Student: The target is a STAS domain-containing protein from Mycobacteriaceae: MPAEVRACSRHLATVVSVRGEVTAADVDAVVEQVRRFVLPDTAFVLDLSRLTDVAPEGAALLTVIDDDCAAAGVEWALVSGPAAEALLDEPIRDRLLPLVKSVADALHDFADAMTTRRSLLLPMLKRSA

The starting minibinder is: SLEELEEALEAVKNYKSPEEYEELKKKFEKVKEIYEELVKKGYKYKRAAKLLEAAEKAKKAGNPEAFVYFFRNFLVVLLSN

Modelled complex:
């Protein structure tokens, strides 16, 4: 089954899911489809839990998204899965990618971070000024 | 304080040369002080802590590329919505 990219806008994040098989020939196209959803001012979730197979070249999906999110100042989370686990070798693990167990956990983490920012960081700024 | 965090993020995003590395290390020490104050006040976010630790290890190892990578990601996480 060819790779399929689905995106859903949620309150706290854009959630992008990749399903099916990502081949060496498909990787560049899949990466371009996914990276379009890295939007300013919105957190990003990459859900790979439904991948059935992925070529080693699919590591580009992880590295390109990691780099794009850092460049744009976008926080993100990665939901892995059985096929995607093969991509998490030593060089990829050394990046300390933001692995979470589920989309729900990612959204909870983002909500907690937003609450902490509003309760701690912003008041600290007002007192300093 | 928040201004210092924002300045550090801009500096690390625009990092281009080894000459800038010494200035980034100075900014990193200031950022660590600010982060420690946030932690004392209840800031808890495991990813931020892991990224800061990784940046510190890279700095001690003399690995500028890894230091810049982890310091940048730390600031993104700390300053994101």

How does it sit?

Tutor: Every structure and effect on binding here is a prediction, presumably a reasonable guess, and none is measured. Residues are the binder's unless I assign them to the target. Leu2, Leu38 and Tyr43 lie along a target helix, at Leu125, Leu121, Met124 and Thr116. Tyr45, in a loop, hydrogen-bonds to target Glu75, and Arg47 to the backbone of target Leu96. Helix 4 supplies Tyr69, Phe70, Arg72 and Val76, which meet target Arg95, Leu96, Ala70 and Gly73 respectively. Each round is compared with the reference, the best design so far.

Student: Assess whether Y69Q with V76M damages binding.

Tutor: It does; predicted binding suffers. Tyr69 offered hydrogen bonds to target Asp66 and the Arg95 backbone, while Val76 rested on target Gly73. The variant cannot be placed reliably, and either substitution could be responsible.

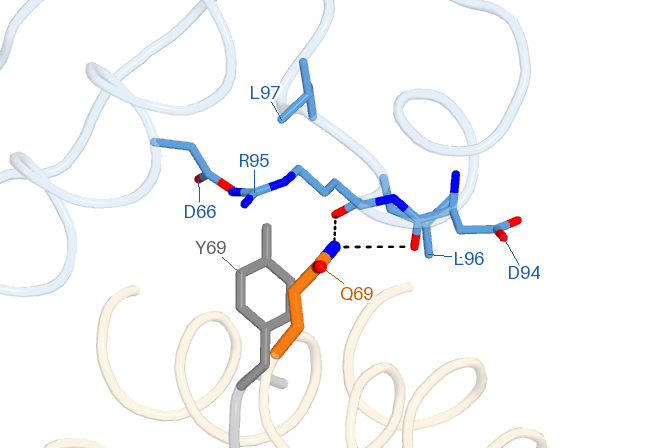
Y69Q near target Asp66 and Arg95, with the old side chain gray, the new orange and target residues blue. Throughout, dashed lines are the polar contacts of just the one model drawn; the text counts only contacts that most of the models share.

Student: If the S80P variant were made, would it lose its grip?

Tutor: No, its modelled grip stays about the same. Ser80, in the tail, only grazes target Glu75 and Arg117. Proline's ring leans on that arginine without evident benefit, so serine stays.

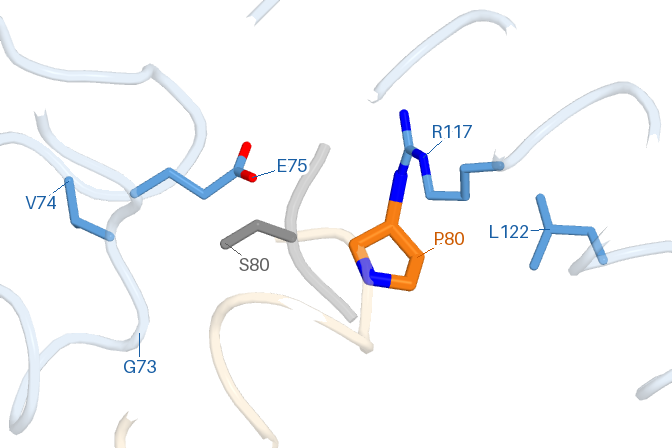
S80P near target Glu75 and Arg117.

Student: If you tried Y69R, what would you anticipate?

Tutor: A large predicted improvement, making this the reference. Arginine gives up tyrosine's hydrogen bonds and lies against target Arg95 despite their like charges. However, Lys13 now bonds to the target's Ala71 backbone, Asn73 bonds to target Asp66, and Val76 reaches target Val74. The benefit may come from the binder settling differently.

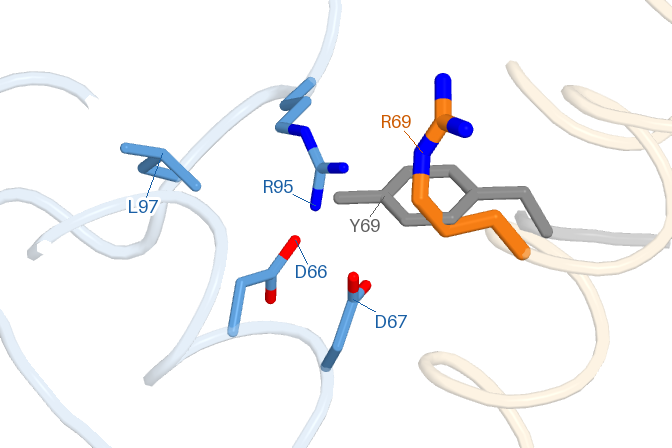
Y69R near target Asp66, Asp67 and Arg95.

Student: Assess whether K41R, Y45F and F70L together damage binding.

Tutor: They do; computed binding suffers. Phe45 lacks the hydroxyl that bonded to target Glu75, and Leu70 keeps target Leu96 but loses Arg95. In helix 2, Arg41 trades packing on target Met124 for proximity to the positive Arg127. Any of these could contribute.

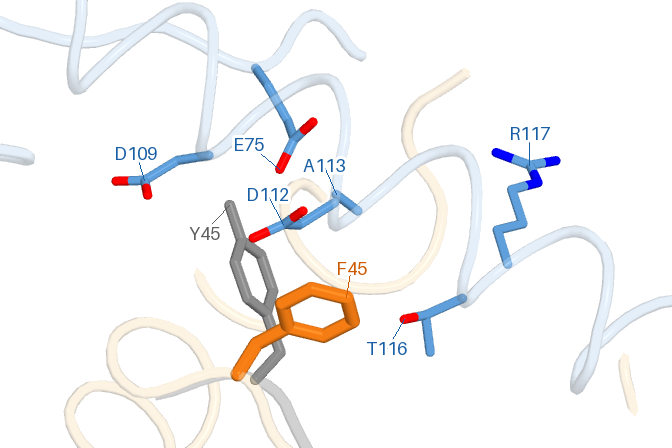
Y45F near target Glu75, Ala113 and Thr116.

Student: Would an S80V variant lose its grip?

Tutor: Yes, its predicted grip loosens. In this reference, Ser80 bonds to the target's Glu75 backbone. Valine loses that link, and the Lys13 and Asn73 hydrogen bonds vanish too. Its branched side chain may fit poorly here.

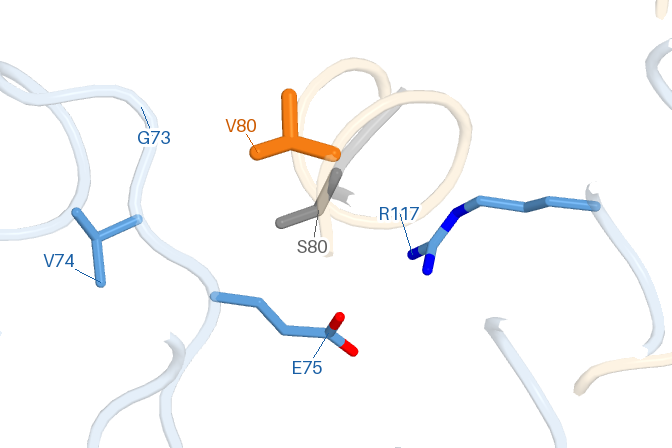
S80V near target Glu75 and Arg117.

Student: What would you anticipate from N81S?

Tutor: A predicted decline. The terminal Asn81 only brushes target Asp41, Ala43 and Arg117, and the shorter serine brushes just the last. Such faint contacts explain little, though the Lys13 and Asn73 hydrogen bonds again disappear.

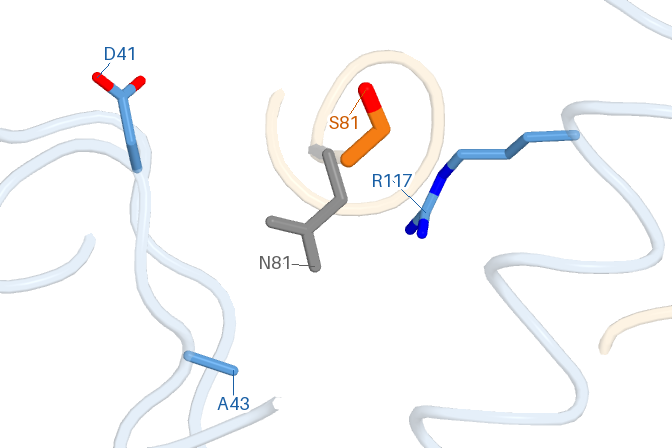
N81S near target Asp41, Ala43 and Arg117.

Student: Assess whether Y45M damages binding.

Tutor: It doesn't; modelled binding is about stable. Methionine gives up tyrosine's bond to target Glu75 and packs against target Ala113, suggesting that bond is dispensable here. The reference keeps tyrosine.

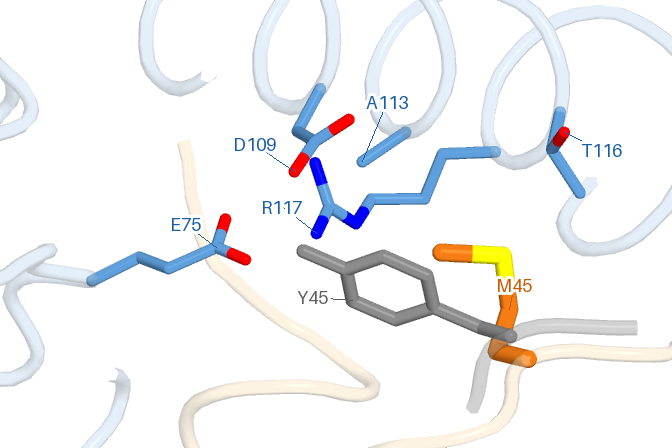
Y45M near target Glu75 and Ala113.

Student: Would a variant with K13I, K50S and V76L lose its grip?

Tutor: Yes, its predicted grip loosens greatly. Lys13 bonded to the target's Ala71 backbone, Lys50 skimmed target Leu96, and Val76 nestled against target Ala70, Gly73 and Val74. Isoleucine's side chain cannot hydrogen-bond, and leucine may crowd valine's site, but no dependable arrangement emerges to check either idea.

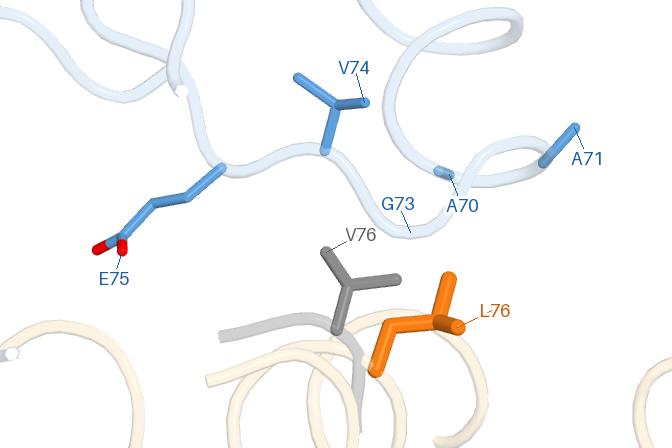
V76L near target Ala70, Gly73 and Val74.

Student: What would you anticipate from L9K with S80A?

Tutor: A large computed improvement, and both carry forward. Position 9, in helix 1, has no lasting target contact before or after. Ala80 replaces serine's bond to target Glu75 with packing and retains the backbone bond to target Arg117. Asn81 gains a bond to target Asp41, while those from Lys13 and Asn73 go. A small side chain may seat the tail well, but the credit cannot be divided.

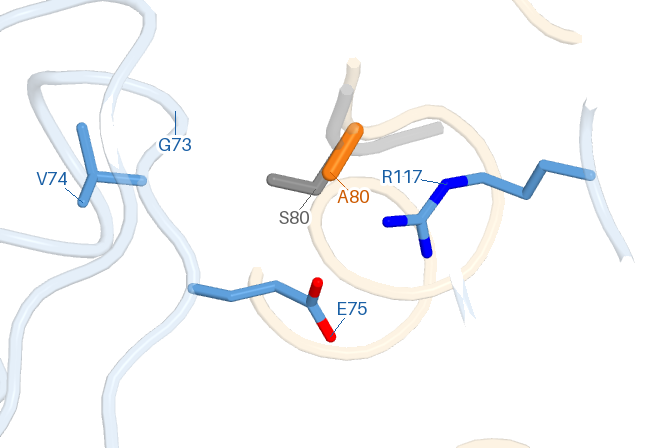
S80A near target Glu75 and Arg117.

Student: Assess whether Y43D, R69A and L79M together damage binding.

Tutor: They do; predicted binding suffers badly, with no trustworthy placement. Tyr43 covered target Thr116 and Leu121, Arg69 lay against target Arg95, and Leu79 grazed target Arg117. A short, charged aspartate seems ill suited to replacing that ring, though it isn't tested alone.

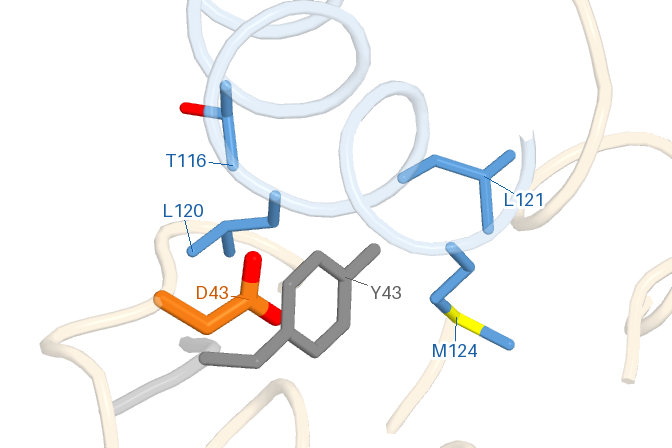
Y43D near target Thr116 and Leu121.

Student: Would a variant with F70Y and N81I lose its grip?

Tutor: Yes, its modelled grip loosens sharply. Tyr70 adds a bond to the target's Asp94 backbone but stops packing on Arg95. Ile81 loses asparagine's links to target Asp41 and Arg117. Leu5, Leu38 and Lys41 also lose contacts with target Leu125 or Met124, so the losses plausibly outweigh the new bond.

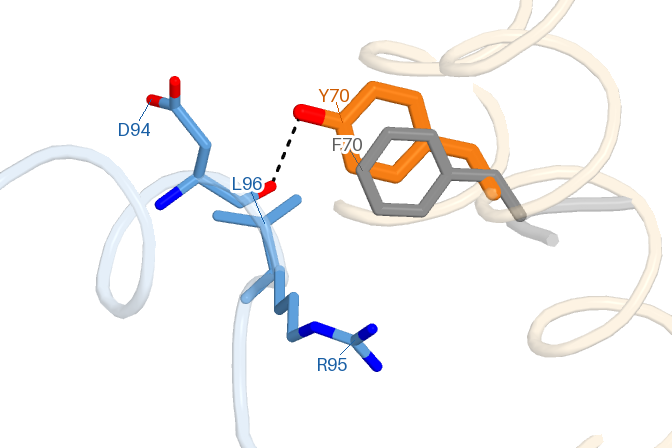
F70Y near target Asp94, Arg95 and Leu96.

Student: What would you anticipate from K41L with Y43T?

Tutor: A steep predicted decline. Leu41 meets target Met124 as lysine did, but little Thr43 scarcely reaches the target helix that tyrosine covered. Tyr45 also loses its bond to target Glu75. The missing ring is the likelier cause, though it isn't isolated.

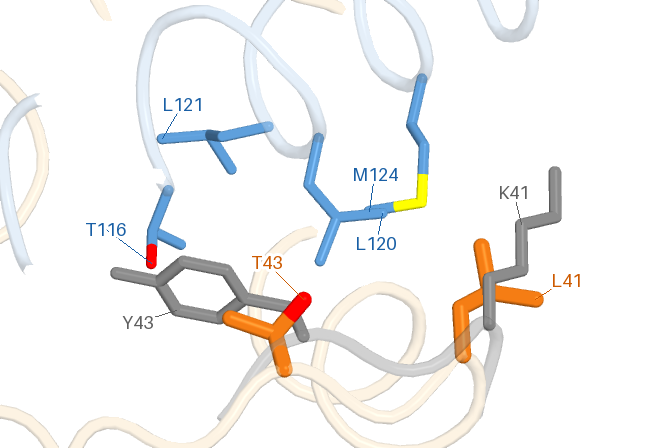
Y43T and K41L near target Thr116, Leu121 and Met124.

Student: Assess whether V68N with N73R damages binding.

Tutor: It doesn't; computed binding holds about steady, and neither is kept. Asn73 hardly reached the target, whereas arginine forms salt bridges with target Asp66 and Asp67. Position 68 has no consistent target contact either way. Arginine's nearness to target Arg95, lost packing by Leu38 and Arg69, or V68N itself might offset the bridges.

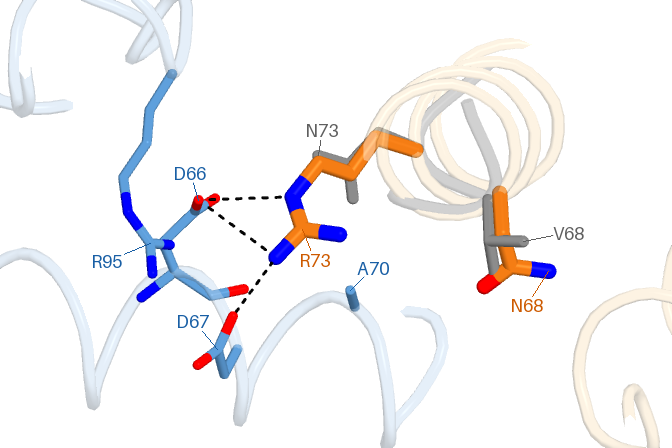
N73R and V68N, with target Asp66, Asp67 and Arg95.

Student: Would an R72Y variant lose its grip?

Tutor: Yes, its predicted grip loosens greatly. Tyrosine retains arginine's packing on target Ala70 and even bonds to its backbone. Yet Leu5 and Leu38 leave target Leu125, and Lys41 leaves target Met124. The rigid ring may shift the binder away from that nonpolar patch.

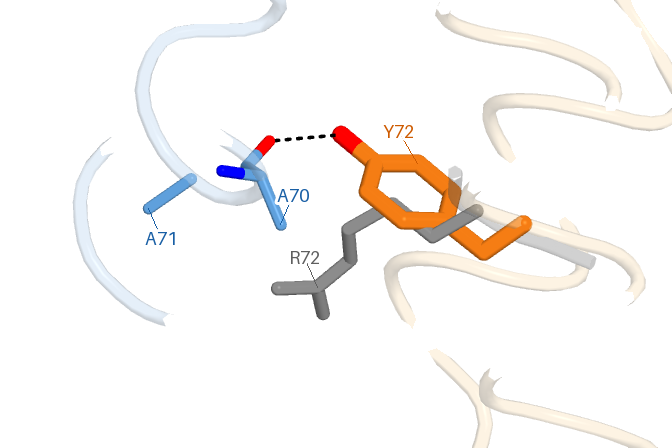
R72Y near target Ala70 and Ala71.

Student: What would you anticipate from L78Y?

Tutor: A large modelled decline. Leu78, late in helix 4, packs against target Leu121. Tyrosine loses this contact, gaining a backbone bond to target Arg117, while Leu5 and Leu38 part from target Leu125. The ring is probably too bulky.

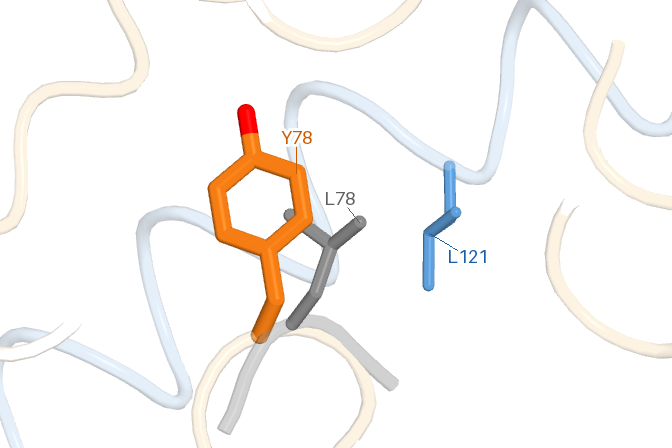
L78Y beside target Leu121.

Student: Assess whether A49E, L52F and N73R together damage binding.

Tutor: They don't; predicted binding improves, and all three enter the reference. Arg73 again bridges target Asp66 and Asp67, also packing against Asp66 and Ala70. Positions 49 and 52, in helix 3, have no persistent target contacts before or after. Since N73R brought no gain alongside V68N, its companions seem to matter, perhaps through the binder's own fold.

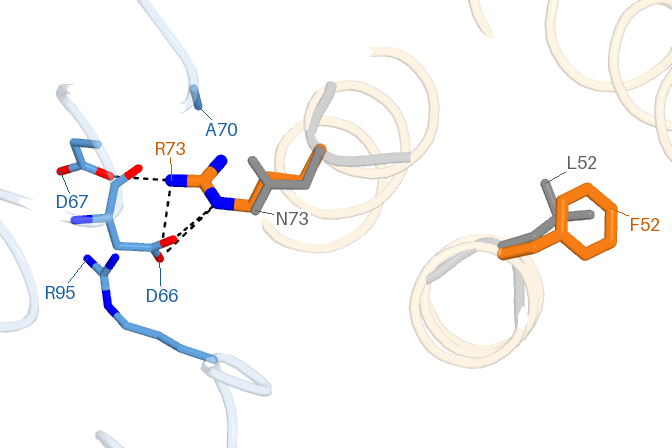
N73R and L52F, with target Asp66, Asp67 and Ala70.

Student: Would a variant with V76I and N81D lose its grip?

Tutor: No, its computed grip is much the same. Ile76 adds target Ala70 to valine's contacts with Gly73 and Val74. Asp81 loses the bonds to target Asp41 and Arg117, perhaps repelled by the former. The effects may cancel, and the reference stands.

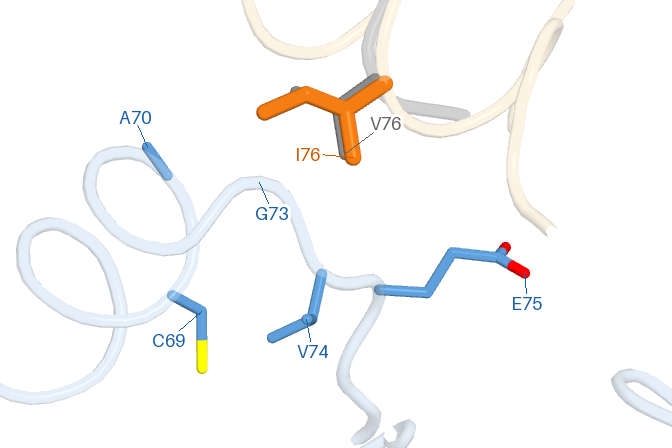
V76I near target Ala70, Gly73 and Val74.

Student: What would you anticipate from E3L, L38M and R73E?

Tutor: A predicted decline. Glu73 replaces arginine's salt bridges with a negative charge beside target Asp66, a plausible penalty. Met38 also loses leucine's contact with target Leu125, so blame is uncertain. Position 3 has no steady contact in either form.

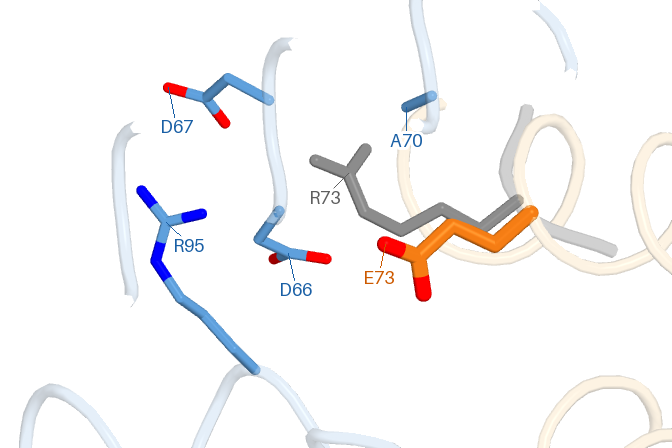
R73E near target Asp66 and Asp67.

Student: Assess whether K41R, L79V and A80S together damage binding.

Tutor: They do; modelled binding suffers. Arg41 still meets target Met124, and Val79, like leucine, makes only glancing contact. Ser80 loses alanine's packing on target Glu75 and backbone bond to Arg117, while Leu38, Tyr43 and Phe70 each shed a contact. This fits a preference for alanine without proving it.

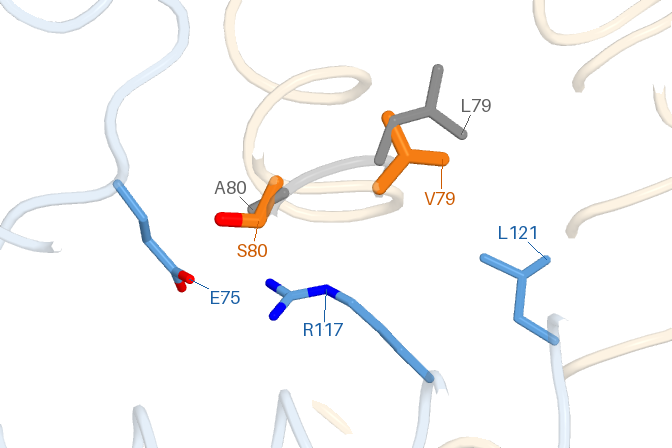
A80S and L79V near target Glu75, Arg117 and Leu121.

Student: Which design comes out best overall?

Tutor: The one combining L9K, A49E, L52F, Y69R, N73R and S80A, predicted to bind far better than the start, with a confidently modelled interface: SLEELEEAKEAVKNYKSPEEYEELKKKFEKVKEIYEELVKKGYKYKRAEKLFEAAEKAKKAGNPEAFVRFFRRFLVVLLAN

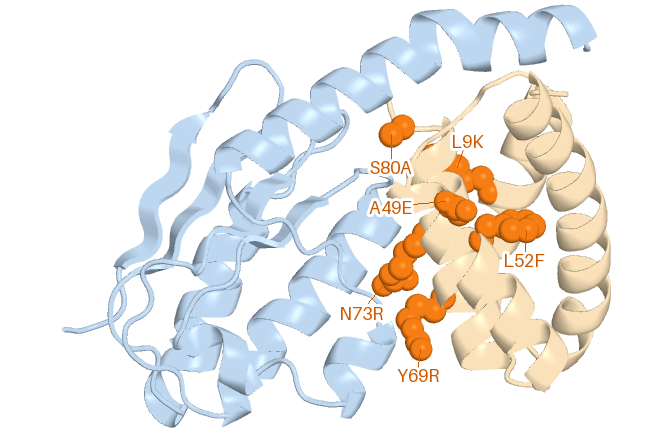
The final complex, target pale blue and binder pale orange, with side chains that differ from the start as orange spheres.

Student: What does this target want from a binder?

Tutor: The predictions favor broad nonpolar coverage of the target helix around Leu121, Met124 and Leu125, supplied by leucines at 2, 5, 38 and 78, the Tyr43 ring and the Lys41 stem. Phe70 and Arg47 meet target Leu96, and position 45 accepts tyrosine or methionine.

Near the target's acidic Asp66 and Asp67, they favor arginine at 69, the only gain from a lone substitution, and, less certainly, at 73. Val76 suits the surface at target Gly73 and Val74. Small Ala80 and polar Asn81 appear to hold the tail against target Glu75, Arg117 and Asp41.

They disfavor tyrosine at 72 or 78, valine at 80 and serine at 81. Combined substitutions also caution against a small residue at 43 or a negative charge at 73. Above all, they discourage gaining one hydrogen bond at the cost of packing along the target helix.